Designing a minibinder against an AIG2-like protein

The target is a gamma-glutamylcyclotransferase AIG2-like domain-containing protein from Desulfuromonadales, and the sequence here may be just one domain of it. The binding site spans helices and neighbouring strands and loops, and mixes hydrophobic with charged side chains.

Target sequence: MTCETTLLFVYGTLRQGADHSAHQLLKREAKLIARGYMRGRLYEIDDYPGAVWSEAGNDQVVGELYQLLEADSLLETLDDYEEAGENYPEPREYKRCRVTVEREDKTKVVAWCYLYNRPTAGLRSVVSGDWCE

Starting minibinder, 74 residues: NEQEEEDEELEFQLFIQILILQARLRRILRDQTEGAAEQAAATIREIRILLPRYLAVRERREANGGGDDVFFFQ

Predicted structure:
């Protein structure tokens, strides 16, 4: 058996703090456990965000960590919502990746994250890194 | 009870499906790729099938113990 990733890092419309109906996708099958930070940049794509991972510079993306209760089922649903599954044509707007997330107590965990997978040239960056600020 | 649980689950599943379709529609309208109008129309048709079912379940749950149930029983 391989080690299974059971955490999800969300930084946009899935966040509890975003006051967006998409959060309902998490409500029954995931539990908020911590605020977290991923190294990278946050961009505005119309009225929702997209983040890219990067170790360059000091930029961080602010988000929420969730413990998944039924990971396979929920991730399948989220893959459809984000159109990130392999059945969607390339380039997919988001791609589900494992990322390192730093918690406020400085511990690091690996979590699933839907990273923006299209070019970011010309997109407005969210300087704070926090979509809900 | 069993009927209330079935209605709660049905409402939730319909909500999720509609939410996914709304996200899909938003992307189609934004991206404006070839065939977008036809794809948007197809997505709207799916929503139009699901939305009345969703609203009916919500109304039934809100009216549980109310007058609507009495109206349909002879």

The binder meets this site with its first helix. Its Phe12, Phe15, Ile16, Leu19, Ile20 and Ala23 cover the surface around the target's Leu25 and Tyr81. At one end, binder Glu9 pairs with target Arg28. At the other, binder Arg27, Arg30 and Asp31 face the target's Glu82, Glu83, Glu93 and Arg118.

All structures and binding changes here are computed predictions, not measurements. Each mutant is made from the running best, initially the starting design, and compared with it.

1. With aspartate in place of Glu9 and glutamine in place of Ile20, predicted affinity is greatly reduced. Originally, Glu9 forms a salt bridge with target Arg28, and Ile20 rests against target Asp80 and Tyr81. The mutant cannot be placed reliably on the target. Shortening the acid or making a packing residue polar could each be costly, but their effects are not separated.

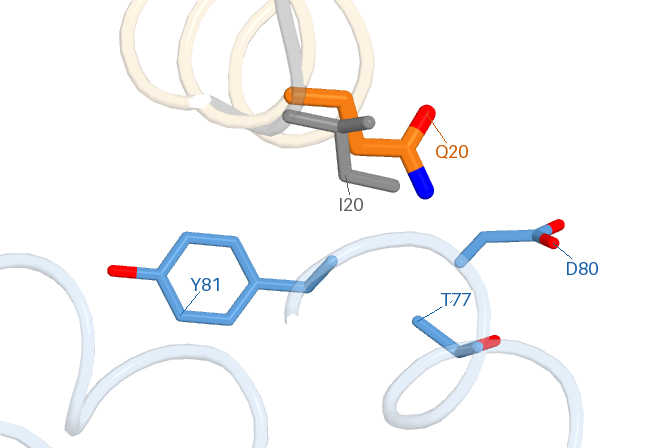
Glutamine in place of binder Ile20, with the old side chain gray, the new one orange, and target Thr77, Asp80 and Tyr81 blue. Only one of the repeated predictions is pictured each time, with dashes for its possible hydrogen bonds; only those that persist from model to model count as bonds in the text.

2. With leucine in place of Ala23, engagement with the target is expected to fade sharply. Alanine's methyl group lies against target Tyr81, whereas the leucine mutant has no dependable bound structure. The helix probably passes too close to that ring to admit a bulky side chain.

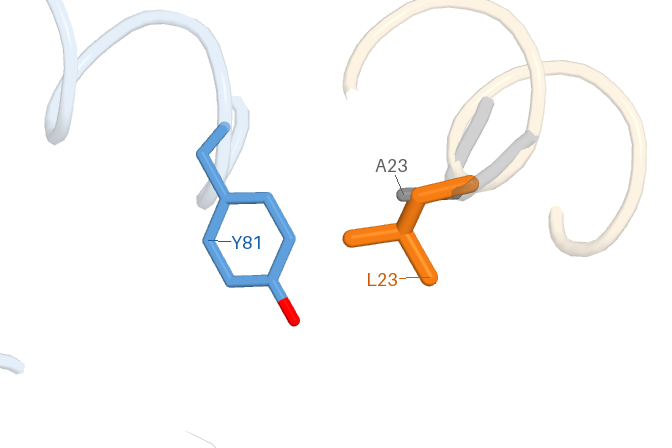
Leucine in place of binder Ala23, beside target Tyr81.

3. In the mutant with lysine in place of Leu19 and valine in place of Arg27, modelled binding is far weaker than in the running best. Leu19 nestles among target Ala22, Leu25 and Tyr81. Arg27 hydrogen-bonds to the backbone of target Tyr81 and forms salt bridges with Glu82, Glu83 and Glu93. The new contacts are uncertain, but putting a charge into a hydrophobic patch and removing one from an acidic cluster are both plausible penalties.

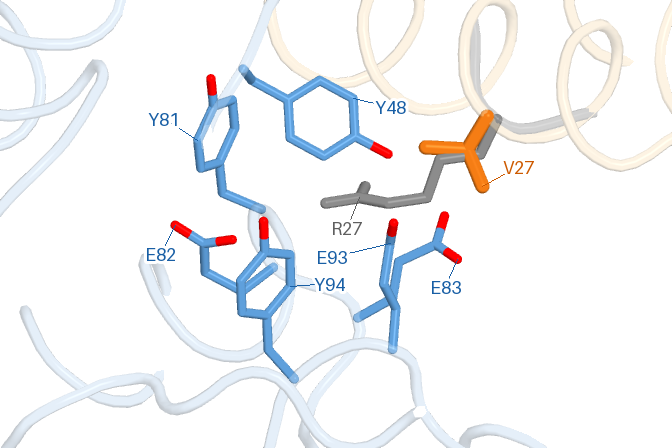
Valine in place of binder Arg27, laid onto the earlier design's pose, with target Tyr81, Glu82, Glu83 and Glu93.

4. The predicted outcome of tyrosine in place of Leu19 and histidine in place of Arg27 is a large loss of binding. Again, no trustworthy arrangement emerges. Tyrosine may be too bulky for leucine's niche, while histidine, shorter than arginine and mostly neutral, is a poorer partner for the target's glutamates.

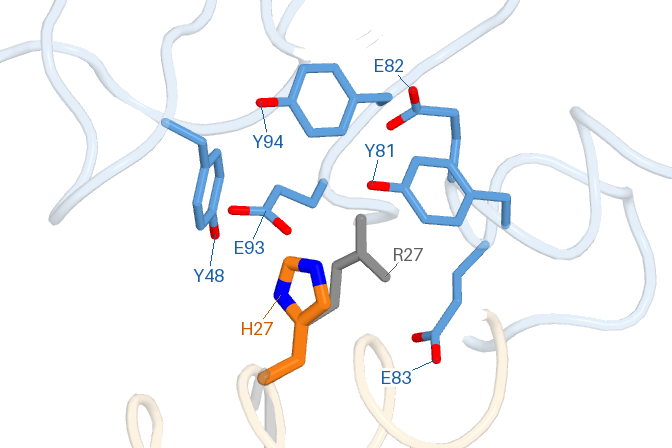
Histidine in place of binder Arg27, laid onto the earlier design's pose, with target Tyr81, Glu82, Glu83 and Glu93.

5. With methionine in place of Phe15 and glutamate in place of Gln32, affinity is estimated to be close to that of the running best. Phe15 touches target Ser21 and Gln24, and methionine keeps only Gln24. Loop position 32 has no lasting target contact either way. Binder Leu19 loses target Ala22 and Tyr81, while binder Arg26 gains target Tyr48, perhaps in compensation. The starting design is retained.

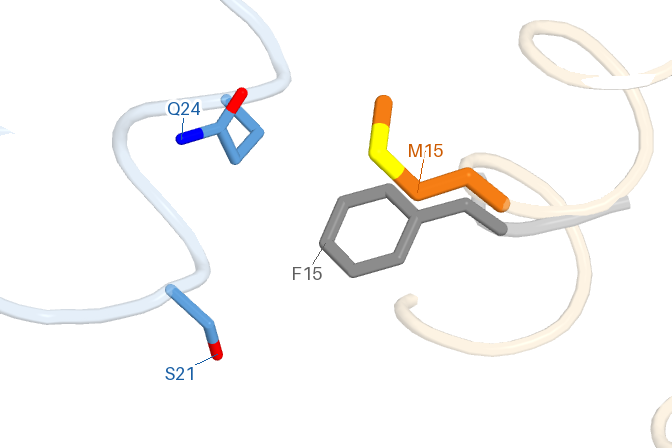
Methionine in place of binder Phe15, with target Ser21 and Gln24.

6. Here is the takeaway for leucine in place of Phe72: predicted binding improves. In the binder's C-terminal tail, phenylalanine makes no persistent target contact, and leucine only grazes target Ser21. Its neighbours gain more: Phe71 meets target Arg28, and Gln74 lies against target His20 and hydrogen-bonds to the backbone of target Asp19. The benefit may therefore be indirect, arising from how the tail settles. This mutant becomes the running best.

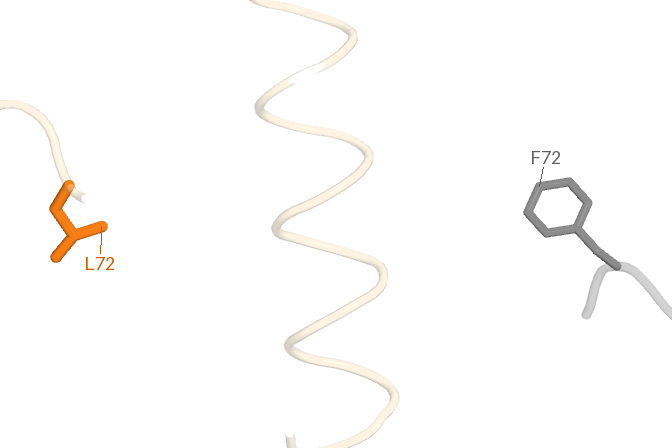
Leucine in place of binder Phe72, with the old binder laid onto the new pose and no target residue close enough to draw.

7. With aspartate in place of Glu8 and lysine in place of Arg30, computed affinity is improved. Glu8 only brushes target Arg28, but Asp8 forms a salt bridge with it. Lys30 gives up arginine's salt bridge to target Glu93 and leans on target Tyr48 instead of hydrogen-bonding to it, while staying near the like charge of target Arg118. Binder Phe12 and Phe15 both gain contact with target Leu25, and Phe12 also reaches target Glu29. The helix may be better seated, though neither substitution can be credited alone. Both are carried forward.

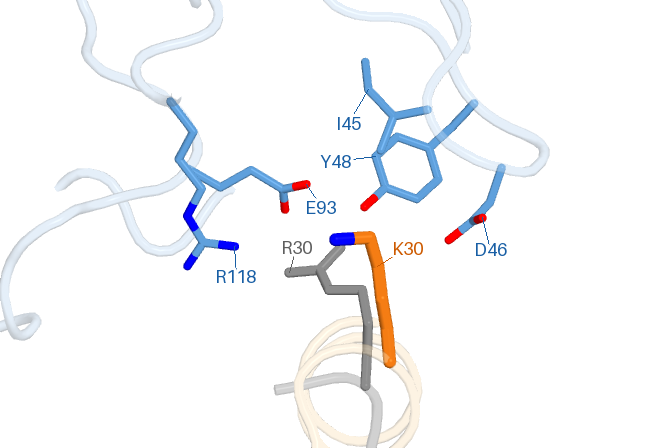
Lysine in place of binder Arg30, with target Asp46, Tyr48, Glu93 and Arg118.

8. With isoleucine in place of Leu19, engagement is predicted to fall steeply. Leucine reaches target Ala22, Leu25 and Tyr81, but its isomer keeps only Leu25. Binder Phe12 also loses target Leu25 and Glu29, and binder Phe15 loses target Ser21. Isoleucine branches closer to the backbone, which probably spoils the fit and disturbs the neighbouring turns. Hydrophobicity alone appears insufficient here.

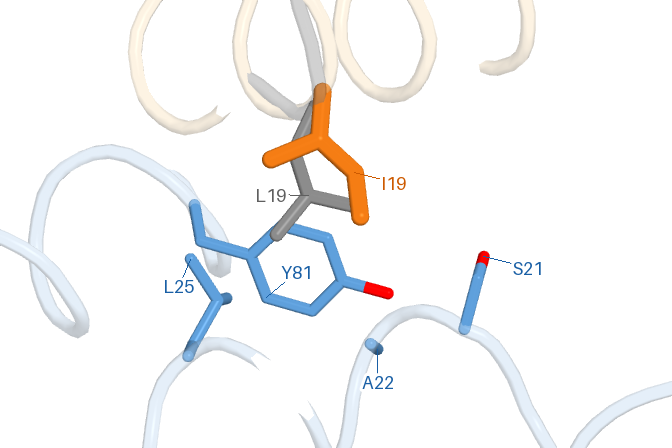
Isoleucine in place of binder Leu19, with target Ser21, Ala22, Leu25 and Tyr81.

9. In the mutant with tyrosine in place of both Phe12 and Asp31, modelled binding is stronger than in the running best. Tyr12 preserves the packing against target Leu25, Arg28 and Glu29 and adds a hydrogen bond to Glu29. Tyr31 trades aspartate's salt bridge with target Arg118 for packing against Arg118 and Glu93, plus a hydrogen bond to the latter. Binder Lys30 now pairs with target Asp46 and is clear of Arg118. Tyrosine plausibly suits these charged margins by offering both a broad ring and a hydroxyl. The pair joins the running best.

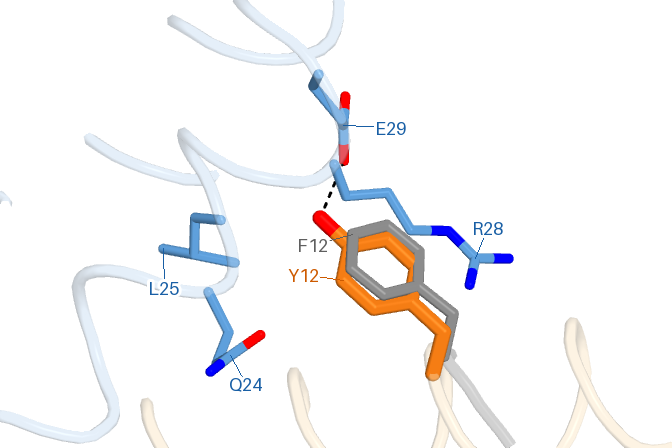
Tyrosine in place of binder Phe12, with target Gln24, Leu25, Arg28 and Glu29.

10. The computed outcome of tyrosine in place of Leu19 and histidine in place of Phe71 is a large loss of binding. Tyr19 keeps leucine's partners and adds hydrogen bonds to target Ser21 and the backbone of Ala22. However, binder Tyr12 loses its hold on target Leu25 and Glu29, and His71 lacks phenylalanine's contact with target Gln24. The larger ring at 19 may gain local contacts at its neighbours' expense, although the tail substitution could also contribute.

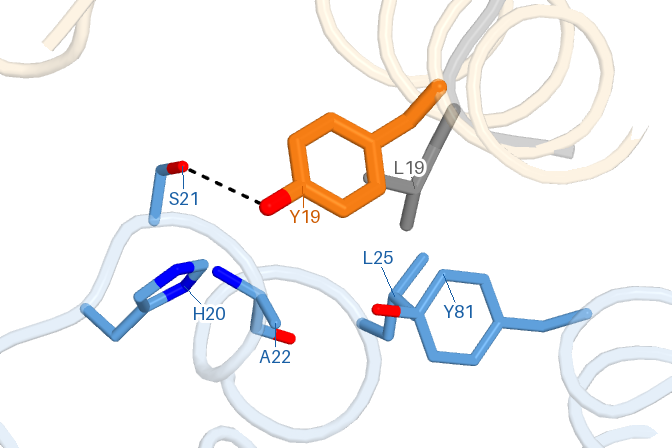
Tyrosine in place of binder Leu19, with target Ser21, Ala22, Leu25 and Tyr81.

11. With asparagine in place of Arg27, predicted affinity is reduced. Asparagine touches and hydrogen-bonds to target Glu83, but arginine's salt bridges to Glu82 and Glu93 and its bond to the Tyr81 backbone disappear. Binder Arg24 also loses a salt bridge to target Glu83. A short, neutral amide apparently does only part of the work of a long, charged side chain.

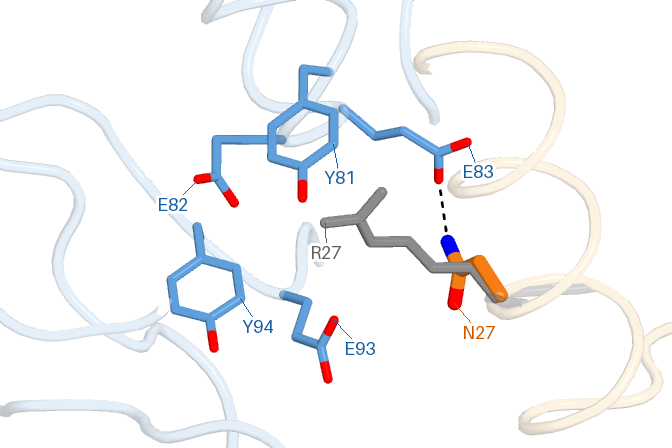
Asparagine in place of binder Arg27, with target Tyr81, Glu82, Glu83 and Glu93.

12. With tyrosine in place of Asp69, engagement is expected to remain steady. This tail residue exchanges a glancing contact with target Lys27 for an equally faint one with Gln24, probably too little for its chemistry to matter. The substitution is not kept.

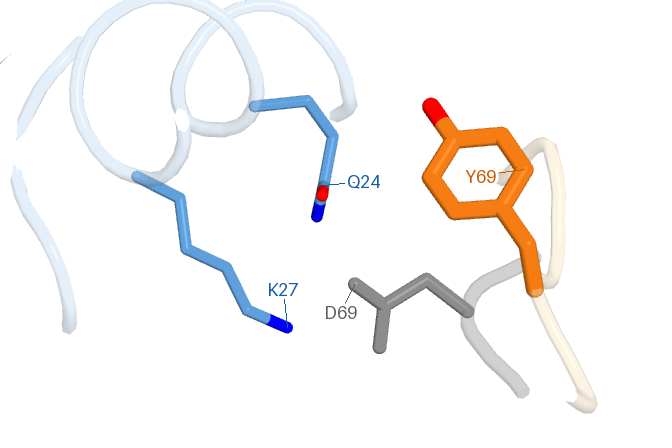
Tyrosine in place of binder Asp69, with target Gln24 and Lys27.

13. With methionine in place of Ala23 and histidine in place of Arg27, computed affinity is greatly reduced. The mutant's position on the target is too uncertain to assign contacts. Methionine may crowd target Tyr81, as suspected for leucine, and histidine is unlikely to reproduce arginine's salt bridges.

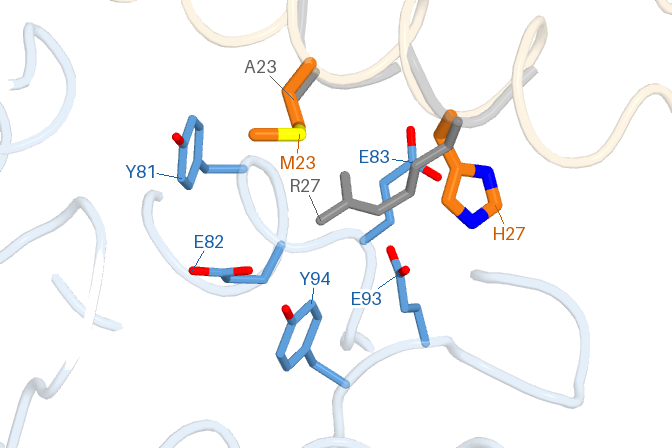
Methionine in place of binder Ala23 and histidine in place of Arg27, with target Tyr81, Glu82, Glu83 and Glu93.

14. With glutamate in place of Asp8 and phenylalanine in place of Leu72, predicted engagement stays about level. Both restore starting residues. Glu8 now keeps the salt bridge to target Arg28, while Phe72 merely skims target Ser21, to which the Leu72 backbone hydrogen-bonds. The contacts do not explain why leucine helps in mutant 6 yet seems dispensable in this pairing. The running best keeps Asp8 and Leu72.

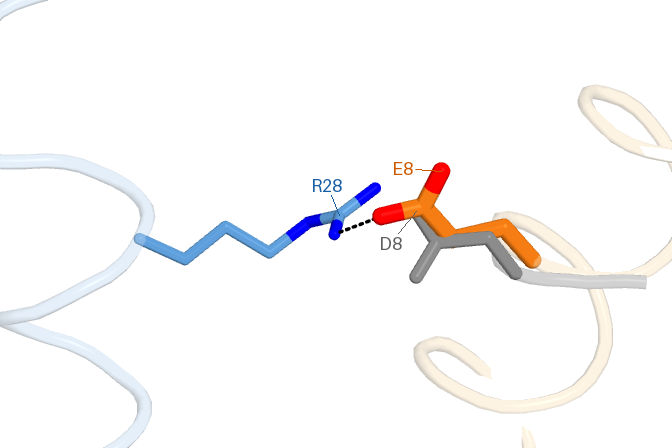
Glutamate in place of binder Asp8, beside target Arg28.

15. In the mutant with serine in place of Asp69 and asparagine in place of Phe73, modelled binding is about as strong as in the running best. Ser69 drops the faint contact with target Lys27. Where Phe73 only brushes target Ser21, Asn73 hydrogen-bonds to it through the binder backbone, as Phe71 now does too. Such bonds in a loop may simply replace bonds to water. Neither substitution is adopted.

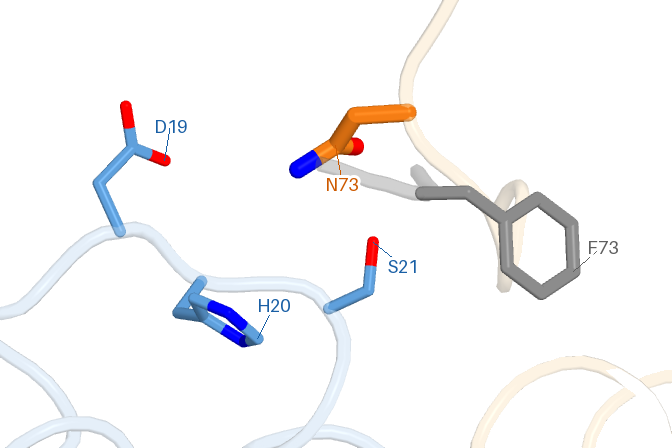
Asparagine in place of binder Phe73, with the old binder laid onto the new pose, near target Asp19, His20 and Ser21.

16. The predicted outcome of tyrosine in place of Arg27 is a large loss of binding. The ring lies against target Glu83 but makes none of arginine's polar contacts with Tyr81, Glu82 and Glu93. Binder Arg26 takes over from Arg24 in pairing with target Glu83. Bulk and a hydroxyl seem a poor exchange for positive charge here.

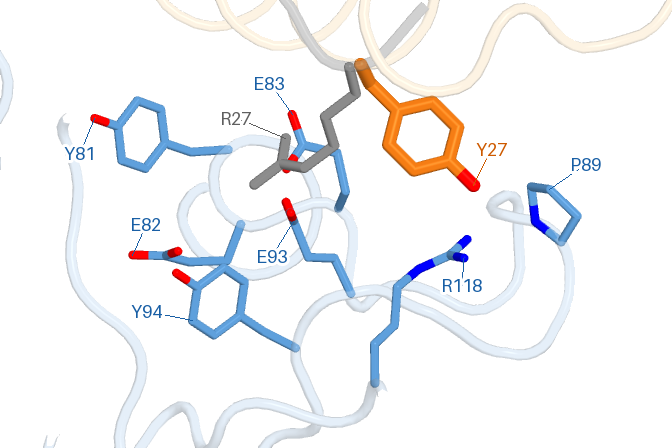
Tyrosine in place of binder Arg27, with target Tyr81, Glu82, Glu83 and Glu93.

17. With glycine in place of Tyr31, affinity is estimated to be lower than that of the running best. Tyrosine's contacts with target Glu93 and Arg118 vanish, and binder Arg24 loses target Glu83, although binder Lys30 gains a hydrogen bond to target Tyr48. This suggests that the tyrosine contributes in its own right, though glycine may also loosen the end of the helix.

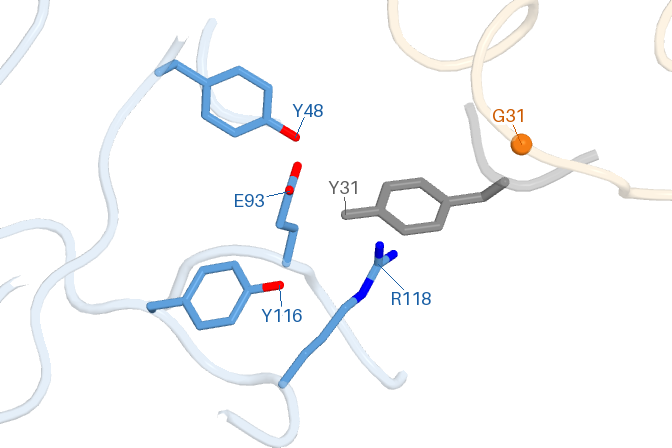
Glycine in place of binder Tyr31, with target Tyr48, Glu93, Tyr116 and Arg118.

The overall best is mutant 9, which differs from the start by Asp8, Tyr12, Lys30, Tyr31 and Leu72. It is predicted to bind far better than the starting design, and its interface is modelled with confidence.

Final sequence: NEQEEEDDELEYQLFIQILILQARLRRILKYQTEGAAEQAAATIREIRILLPRYLAVRERREANGGGDDVFLFQ

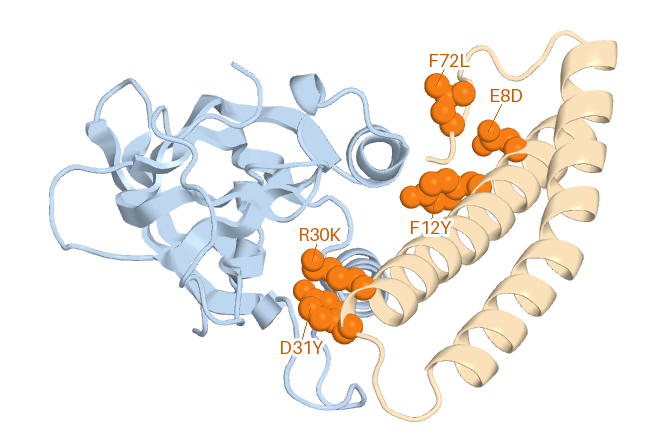
The final complex, with the target pale blue, the binder pale orange, and side chains that differ from the start as orange spheres.

Against this target, the predictions favor a helix with a closely fitted hydrophobic middle. Binder Phe15, Ile16, Leu19, Ile20 and Ala23 cover the region around target Leu25 and Tyr81, with leucine preferred at 19 and a small alanine at 23. Beside them, they favor arginine at 27, reaching target Glu82, Glu93 and the Tyr81 backbone, supported by binder Arg24 pairing with target Glu83.

At the margins, the favored design has acids at 8 and 9 facing target Arg28, lysine at 30 facing target Asp46, and tyrosines at 12 and 31 that both pack and hydrogen-bond. The substitutions among these arrive in pairs, so their individual shares are uncertain. The tail can help, but tolerates several changes at 69, 72 and 73.

The predictions argue against enlarging Ala23, reshaping Leu19, replacing Arg27 with a neutral residue, or stripping the side chain from position 31. Making Ile20 polar is also suspect, though it is tested only alongside another substitution.